The target is a magnesium transporter from the fabid plants, or possibly one domain of it, with this sequence: MRVRPYDASPNQVQLASTGPRKKDTGIRAWMLINKKGEAQVVEAGKHAIMRRTGLVARDLRVLDPLLSYPSTILGRERAIVINLEHIKAIITANEVLLLNSRDPSVTPFIEELQNRLQRFHRANKAQV

The starting binder is a nanobody, numbered sequentially along its chain rather than by an antibody scheme: EVQLVESGGGLVQAGGSLRLSCVASGIDIKGLLLAWYRQPPGNERDWVATIFSSNPNYADSVKGRFTVSRDNAKNTLYLQMNSLEPEDTATYYCWDEFDQIWGQGTLVTVSS

Here is the predicted structure of the unmutated complex.
């Protein structure tokens, strides 16, 4: 997995912009925030998320935009699933994956998360 | 239609400063993950800086000299470039990560 979007170079983007997209493939755009607090967008479907997080399909139904699941937090072996009124996320040891990152109501949460991760990263680097 | 249009490039002497603008249309930049990239002549496109809301990150080669910022009211992303070096010569592009859209680019030439 790359931190930067090397796959979306200007030449490749120009070629891709001419083709139709498959919107019904179940692929969603996730904001990935790494341990350094750096953000990027990853497009991934259900099975890719399952492999990445160790979650099963039933766990991901909690975040399904077509279902109206109650607010809940699920703890699993390798991941925590957060489904709150405005925050839909998966947290692992290495990263945070966010849905709804484009919703302005989520922006303060993302800002605070990035700030805390950056402070934590700087503290660990200084110990070395 | 979502479009990103860069401007502000030009010829500047080493040690000088320049501010690039990227005006977005067809989309509200609030909540977007936006970035600047640059492509030196004959070379690959390199990451320069990324910003989400008010939280920027920079490539090591520009840290301390460049500042990325945004003005949501003007729907515009900025790159303030100070202490410019000839190695900063490149076409500069803005990038919208969510929509995967590049601007057309603006050329910056830094002379000795």
């Amino acid at each position: 997995m790359r931190v930067r979007p090397y796959d979306a170079s200007p030449n490749q983007v120009q070629l891709a912009s001419t083709g139709p997209r498959k919107k019904d493939t179940g692929i969603r755009a996730w904001m990935l925030i790494n341990k350094k607090g750096e953000a990027q967008v990853v497009e991934a479907g259900k099975h890719a998320i399952m492999r990445r997080t160790g979650l099963v399909a039933r766990d991901l139904r909690v975040l399904d935009p077509l279902l109206s699941y109650p607010s809940t937090i699920l703890g699993r072996e390798r991941a925590i699933v957060i489904n709150l009124e405005h925050i839909k996320a998966i947290i692992t040891a290495n990263e945070v994956l966010l849905l709804n990152s484009r919703d302005p109501s989520v922006t303060p949460f993302i800002e605070e998360l990035q700030n805390r991760l950056q402070r934590f990263h700087r503290a660990n680097k200084a110990q070395v | 239609e979502v479009q990103l249009v860069e401007s502000g490039g030009g010829l500047v002497q080493a040690g000088g400063s320049l501010r690039l603008s990227c005006v977005a249309s067809g989309i509200d930049i609030k909540g977007l993950l936006l970035a600047w990239y640059r492509q030196p002549p004959g070379n690959e496109r390199d990451w320069v800086a990324t910003i989400f809301s008010s939280n920027p990150n920079y490539a090591d080669s520009v840290k301390g000299r460049f500042t990325v910022s945004r003005d949501n009211a003007k729907n515009t992303l900025y790159l303030q470039m100070n202490s410019l070096e000839p190695e900063d010569t490149a076409t500069y592009y803005c990038w919208d990560e969510f929509d995967q859209i590049w601007g057309q680019g603006t050329l910056v030439t830094v002379s000795s």

Every structure and outcome here reflects a computational view of the interface, not a laboratory measurement.

The binder's CDR2 lies along a target helix running through Thr107, Ile110, Glu111, Gln114, Asn115 and Gln118. Its CDR1 and CDR3 meet the target strand around Ala39 and Val41, and CDR3 also reaches the loop residue Arg102. Aromatic framework residues touch the target's N-terminal stretch. Each variant is compared with the parent sequence, meaning the best design so far.

Provided N57S is present, the binder's hold on the target is predicted to loosen sharply. Asn57 in CDR2 rests against the target's Glu38, and with serine the binder has no reliable placement. The shorter side chain may give too little support in this setting.

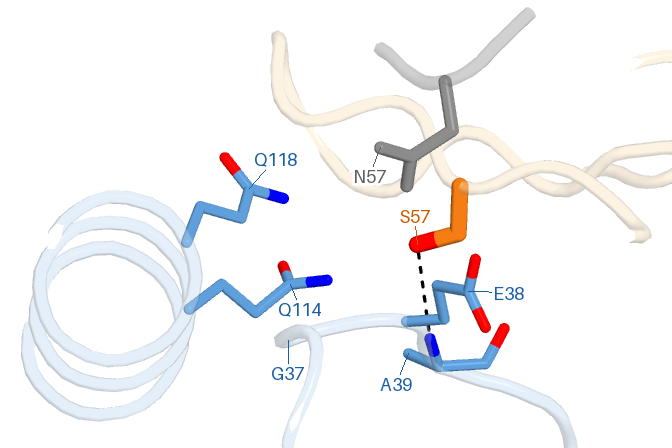
N57S near the target's Glu38, Gln114 and Gln118, with the old side chain gray, the new one orange and target residues blue. The close-ups each come from a single predicted structure, whose polar contacts are dashed; the text counts only contacts that most of the models share.

For the E97K variant, predicted affinity declines steeply. Glu97 in CDR3 touches the target's Val41 and hydrogen-bonds to its backbone, whereas the lysine variant finds no dependable pose. Lysine cannot accept a hydrogen bond, which may be the problem.

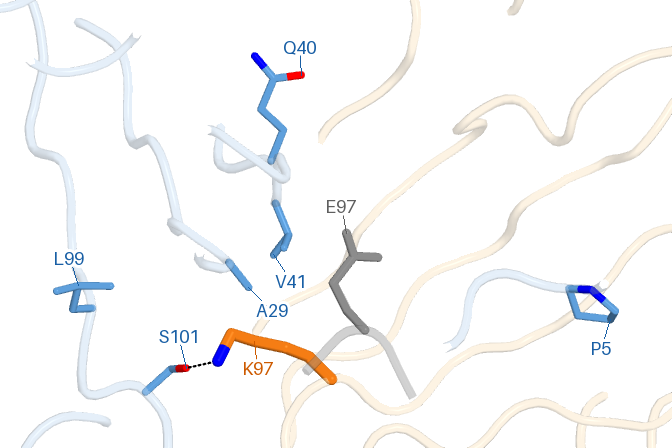
E97K with the target's Pro5, Gln40 and Val41.

As long as F52D+W95T+E97Q is included, the binder is expected to fall far behind the parent sequence. Phe52 in CDR2 covers the target's Met31, Thr107 and Ile110, Trp95 in CDR3 leans on Pro5, and Glu97 holds Val41. The variant's placement is uncertain. A charge on that largely nonpolar patch seems costly, but the three effects cannot be separated.

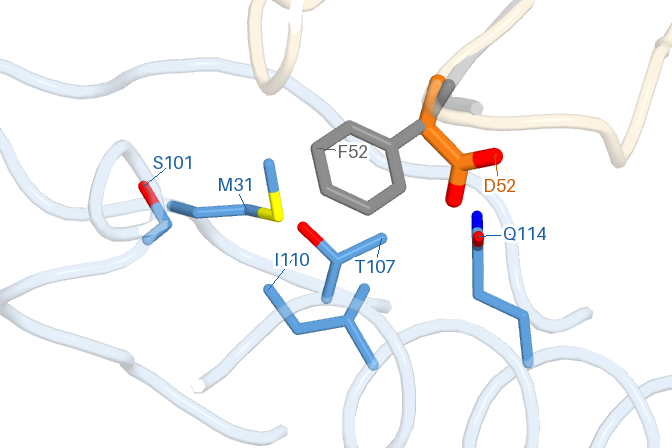
F52D, laid onto the parent's pose, with the target's Met31, Thr107 and Ile110.

Introducing I27W+D99S greatly lowers the computed affinity. Ile27 in CDR1 only grazes the target's Arg102, while Asp99 in CDR3 forms a salt bridge with it. No clear binding mode remains, and either the added bulk or the removed charge could contribute.

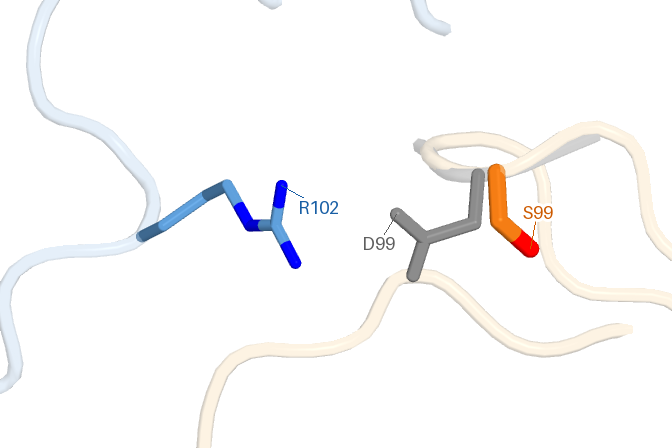
D99S, laid onto the parent's pose, with the target's Arg102.

With E97Y present, the modelled hold weakens greatly and the binder cannot be placed reliably. A bulky ring probably cannot reach the target's Val41 backbone the way the flexible glutamate does.

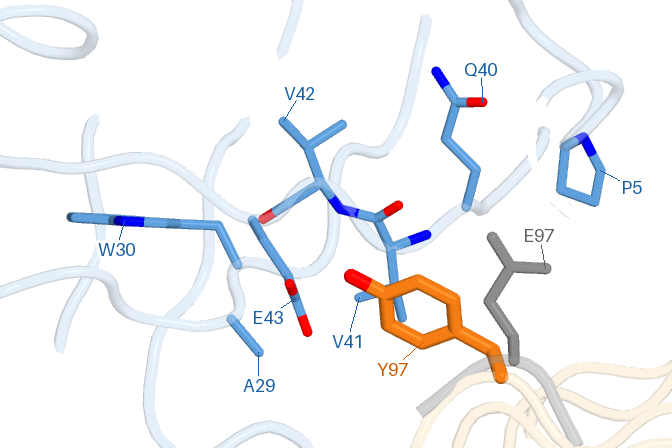
E97Y, laid onto the parent's pose, with the target's Gln40, Val41 and Glu43.

For the F52L+N55I variant, predicted affinity declines. Leucine offers less surface than Phe52 to the target's Met31 patch. Isoleucine cannot make the hydrogen bonds to Asn115 and Gln118 of Asn55, a CDR2 residue that also touches Gln114. The pose is uncertain, and neither substitution can be singled out.

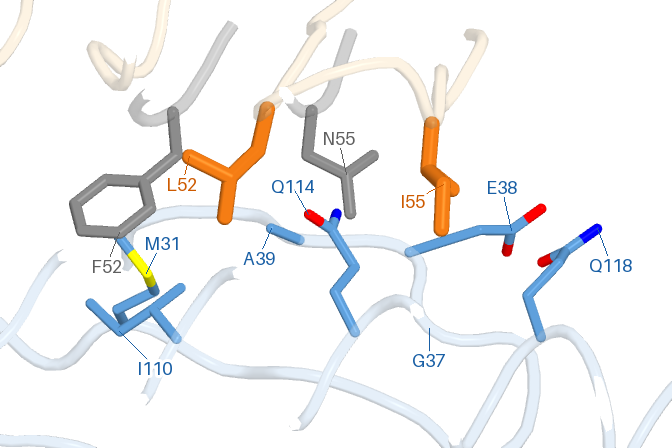
F52L+N55I with the target's Met31, Ile110, Gln114 and Gln118.

With N55L+E97D+D99F included, the binder is expected to trail the parent sequence badly, and it has no settled orientation. The substitutions remove the amide that bonds to the target's helix, shorten the reach toward Val41 and erase the charge facing Arg102. Any of these might matter.

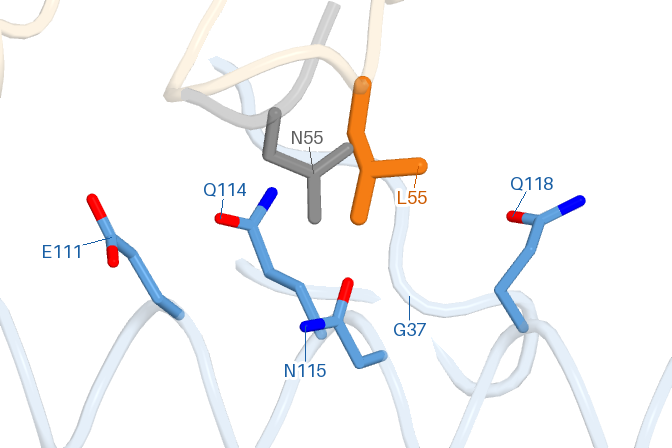
N55L with the target's Gln114, Asn115 and Gln118.

Introducing F52Y+N55A+F98D sharply lowers the predicted affinity, leaving no trustworthy pose. Phe98 in CDR3 sits against the target's Met31, Val41 and Arg102, and aspartate would supply little of that nonpolar surface. The hydroxyl added at 52 and the truncation at 55 are also possible causes.

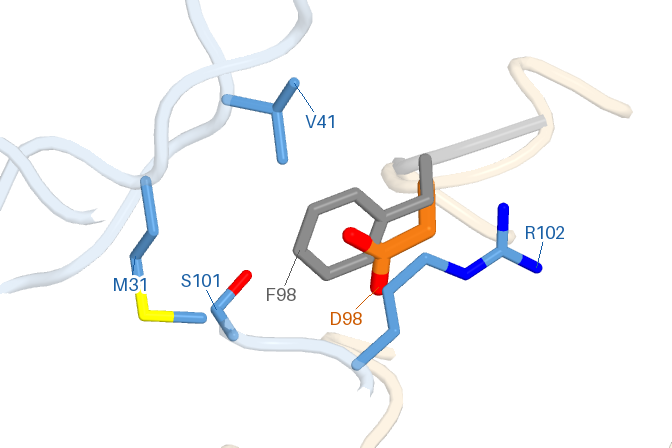
F98D, laid onto the parent's pose, with the target's Met31, Val41 and Arg102.

Provided L33I+S53D+N55T is present, the computed hold loosens greatly. Leu33 in CDR1 lies on the target's Ala39 and Gln40, and Ser53 in CDR2 hydrogen-bonds to Glu111. Aspartate there would set two negative charges side by side, although the uncertain pose and the two accompanying substitutions leave this a guess.

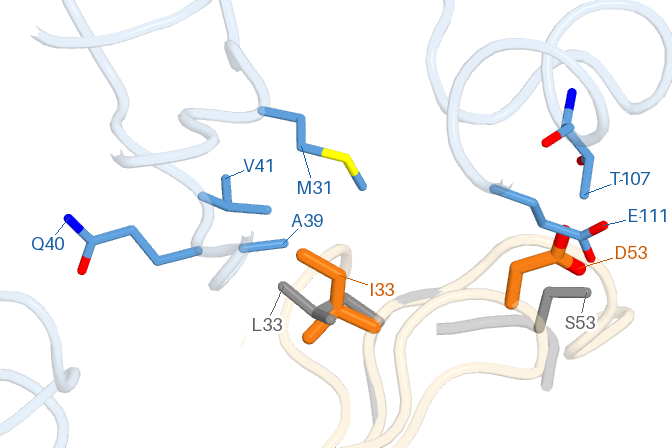
L33I+S53D, laid onto the parent's pose, with the target's Ala39, Gln40 and Glu111.

For the L33D variant, predicted affinity drops steeply and no firm placement emerges. Leucine's contact with the target's Ala39 and Gln40 seems to matter, and a carboxylate would be costly to shield from water there.

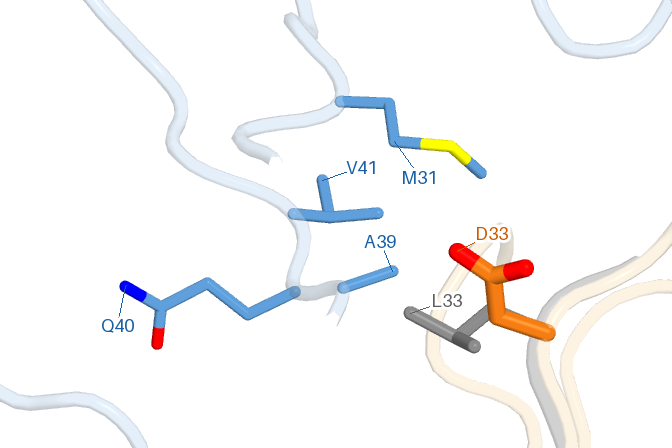
L33D, laid onto the parent's pose, with the target's Ala39, Gln40 and Val41.

As long as F52H+F98W+D99E is included, the binder is expected to underperform the parent sequence by a wide margin. Both rings on the target's Met31 are altered, and the acid facing Arg102 is lengthened. Each keeps part of its chemistry, yet the pose becomes unreliable, which suggests that exact shape counts somewhere in this group.

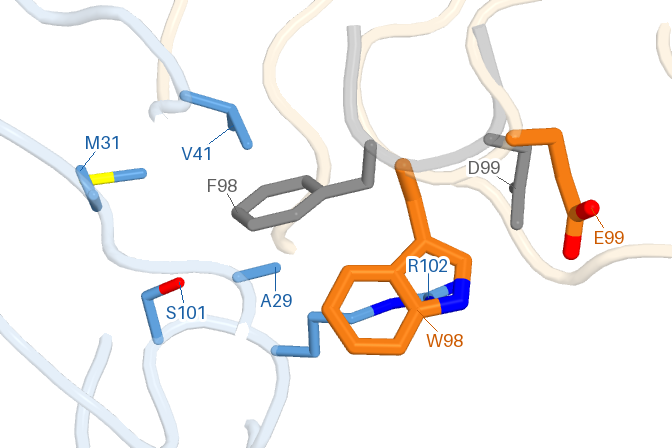
F98W+D99E, laid onto the parent's pose, with the target's Met31, Val41 and Arg102.

Introducing G31V+N55S+Q100V lowers the modelled affinity. Gly31 in CDR1 only brushes the target's Ser101, Arg102 and Thr107, and Gln100 in CDR3 hardly reaches Val13. Valine might crowd the glycine site, and serine shortens the reach of Asn55 toward the helix, but without a clear pose the cause stays open.

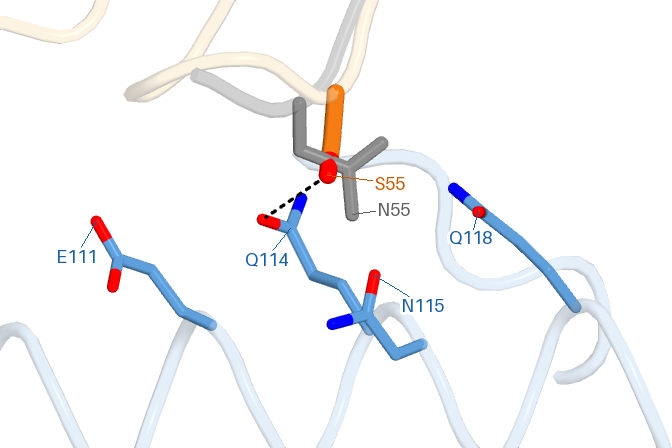
N55S with the target's Gln114, Asn115 and Gln118.

With S54R+N55I+D99N present, the binder's hold is predicted to tighten, and the binder adopts a different pose. Ser54 in CDR2 scarcely meets the target's Glu111, whereas Arg54 hydrogen-bonds to Asn115. Ile55 gives up its predecessor's hydrogen bonds and lies against Gln114 and Gln118. Asn99 has no steady contact, so the Arg102 salt bridge is dispensable in this combination.

Arginine may take over the polar role while isoleucine adds nonpolar contact, though no substitution is isolated. N55I also appeared in the unfavorable pair with F52L, so its companions matter. This variant becomes the parent sequence.

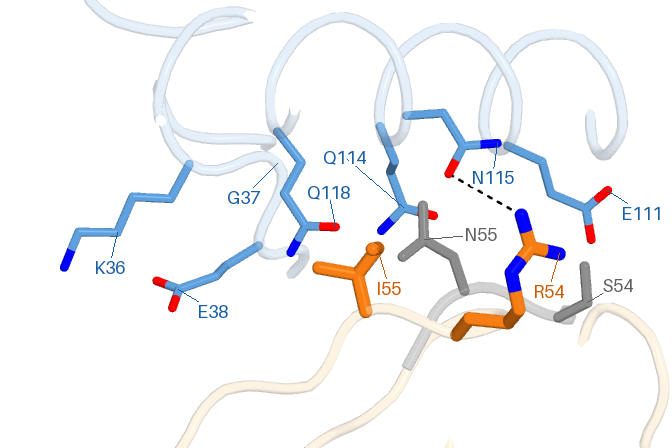
N55I+S54R with the target's Glu111, Gln114, Asn115 and Gln118.

For the L33Y+I55L variant, predicted affinity declines sharply and the pose is no longer dependable. In the parent, Leu33 touches the target's Gln40 and Val41, and Ile55 touches Gln114 and Gln118. Tyrosine may be too large for the strand site, or leucine's different branching may suit the helix poorly.

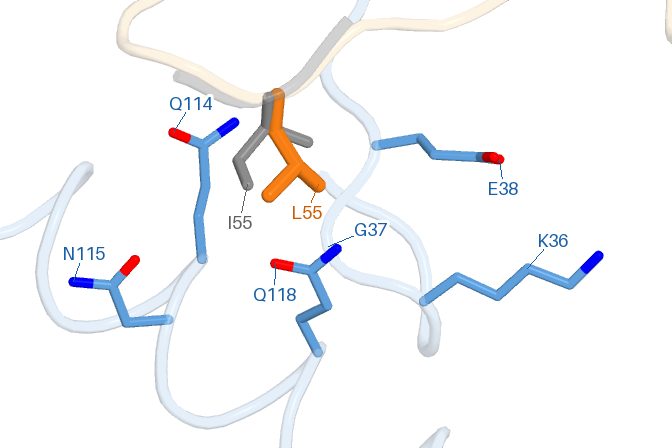
I55L with the target's Gln114, Asn115 and Gln118.

With E97Q included, the binder is expected to outbind the parent sequence, again in a different pose. In the parent, Glu97 touches the target's Val41 but forms a salt bridge with Arg21. Gln97 drops that bridge, keeps the Val41 contact and regains the hydrogen bond to its backbone. A neutral amide of the same length plausibly suits the strand edge without being drawn toward the arginine. E97Q alone makes the difference here, despite its earlier place in an unfavorable triple, and it is carried forward.

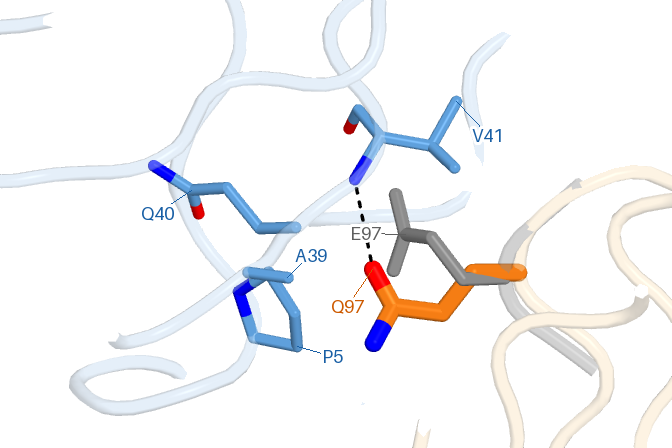
E97Q, with the old binder laid onto the new pose, beside the target's Ala39, Gln40 and Val41.

Introducing N57S+Q100K raises the predicted affinity and shifts the pose. Ser57 keeps both contacts that Asn57 makes in the parent, touching the target's Glu38 and hydrogen-bonding to Gln118. Gln100 only skims Val13 and Glu43, whereas Lys100 lies against Glu43 and forms a salt bridge with it. That charge pair is the likelier source of the gain, though it is not tested alone. N57S fared very poorly in the starting design, so its effect appears to depend on context. Both substitutions join the parent sequence.

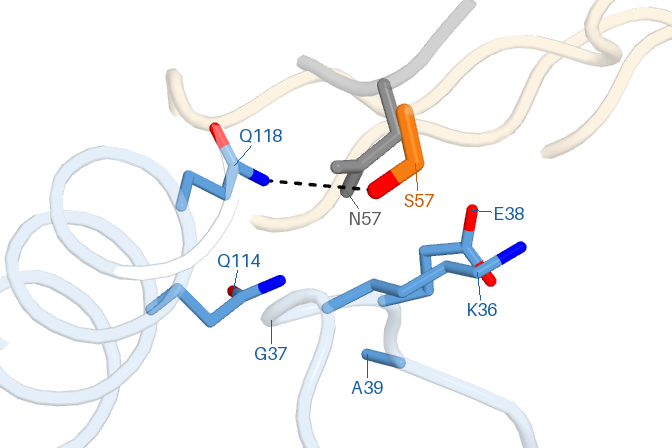
N57S with the target's Glu38, Gln114 and Gln118.

Provided L33S+F52Q+D96S is present, the modelled hold loosens greatly and the placement becomes uncertain. Polar side chains replace Leu33, on the target's Ala39 and Gln40, and Phe52, on Met31, Thr107 and Ile110. Lost hydrophobic contact is a reasonable explanation, although Asp96 in CDR3, which has no steady target contact, also changes.

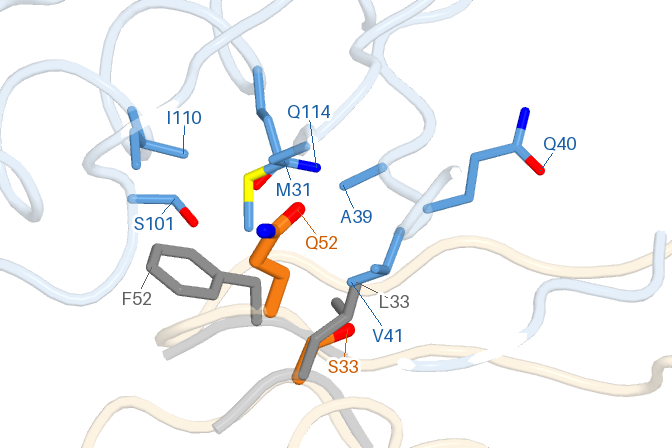
F52Q+L33S, laid onto the parent's pose, with the target's Met31, Ala39, Gln40 and Ile110.

For the D96E variant, computed affinity declines steeply. Neither aspartate nor glutamate steadily touches the target, yet the pose shifts and the binder's Leu33 gains a contact with Val41. The contacts do not explain the loss; an effect on the shape of CDR3 is one possibility.

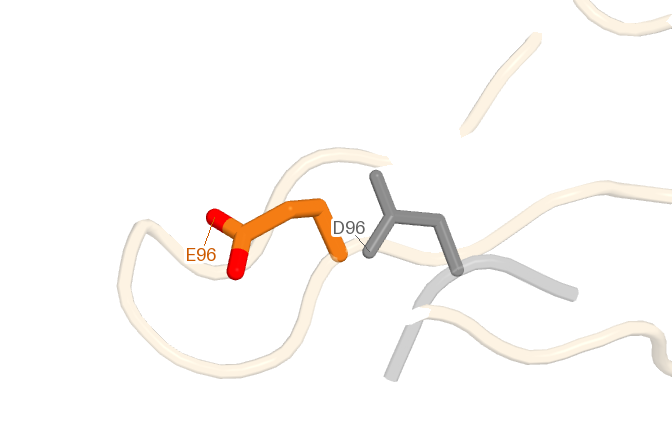
D96E, with no target residue close enough to be drawn.

As long as S53Y+I55V+S57N is included, the binder is expected to fall well short of the parent sequence. Tyr53 trades serine's hydrogen bond to the target's Glu111 for one to Thr107, and spreads over Thr107, Ile110 and Glu111. Val55 leaves Glu111, keeps Gln114 and adds Gly37, Glu38 and Gln118. Asn57 still touches Glu38 but lacks the hydrogen bond to Gln118.

As the pose shifts, the binder's Leu33 gains Val41, and Phe52 gains Ala39 and a backbone hydrogen bond to Gln114. However, Phe52 loses Thr107, Phe98 loses Val41, and Pro56 loses its backbone hydrogen bond to Gln118. The new contacts apparently fail to compensate for those displaced.

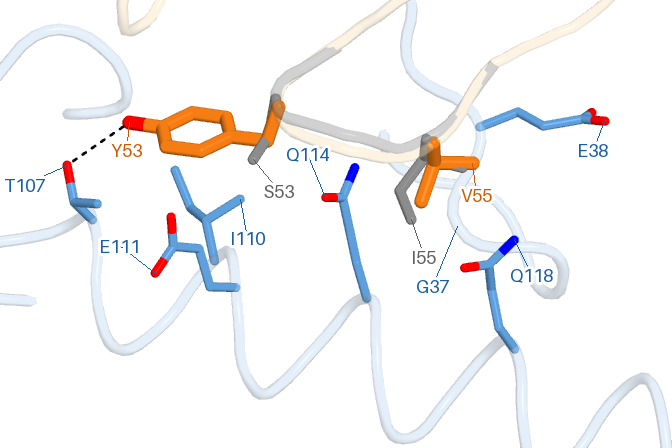
I55V+S53Y, with the old binder laid onto the new pose, beside the target's Thr107, Glu111, Gln114 and Gln118.

The best design overall carries S54R+N55I+N57S+E97Q+D99N+Q100K. It is predicted to bind far better than the start, with a confidently modelled interface, and its sequence is: EVQLVESGGGLVQAGGSLRLSCVASGIDIKGLLLAWYRQPPGNERDWVATIFSRIPSYADSVKGRFTVSRDNAKNTLYLQMNSLEPEDTATYYCWDQFNKIWGQGTLVTVSS

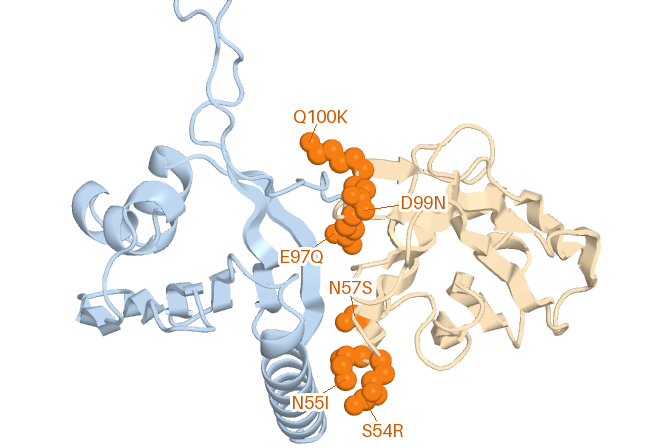
The whole final complex, with the target pale blue, the binder pale orange and side chains that differ from the start as orange spheres.

Against this target, the predictions favor a hydrophobic center with polar anchors around it. The binder's Phe52 and Phe98 share the target's Met31 and extend to Ile110 and Val41 respectively, while Leu33 covers Ala39 and Gln40. Every variant that replaces one of these three fares worse, although only L33D is tested alone.

Along the target's helix, the favored binder has a small hydrogen-bonding Ser53 and a positive Arg54, which in the final pose forms a salt bridge with Glu111. Nonpolar Ile55 lies against Glu111 and Gln114, while Ser57 and the Pro56 backbone bond to Gln118. Along the strand, the predictions favor neutral Gln97 at the Val41 backbone and positive Lys100 opposite Glu43. In this setting, position 99 needs no acid.

The predictions argue against charged or polar replacements in the hydrophobic center, lysine or tyrosine at 97, and lengthening Asp96, even though it makes no steady target contact. They also caution against gaining contacts at the expense of established ones, and against judging a substitution apart from the sequence around it.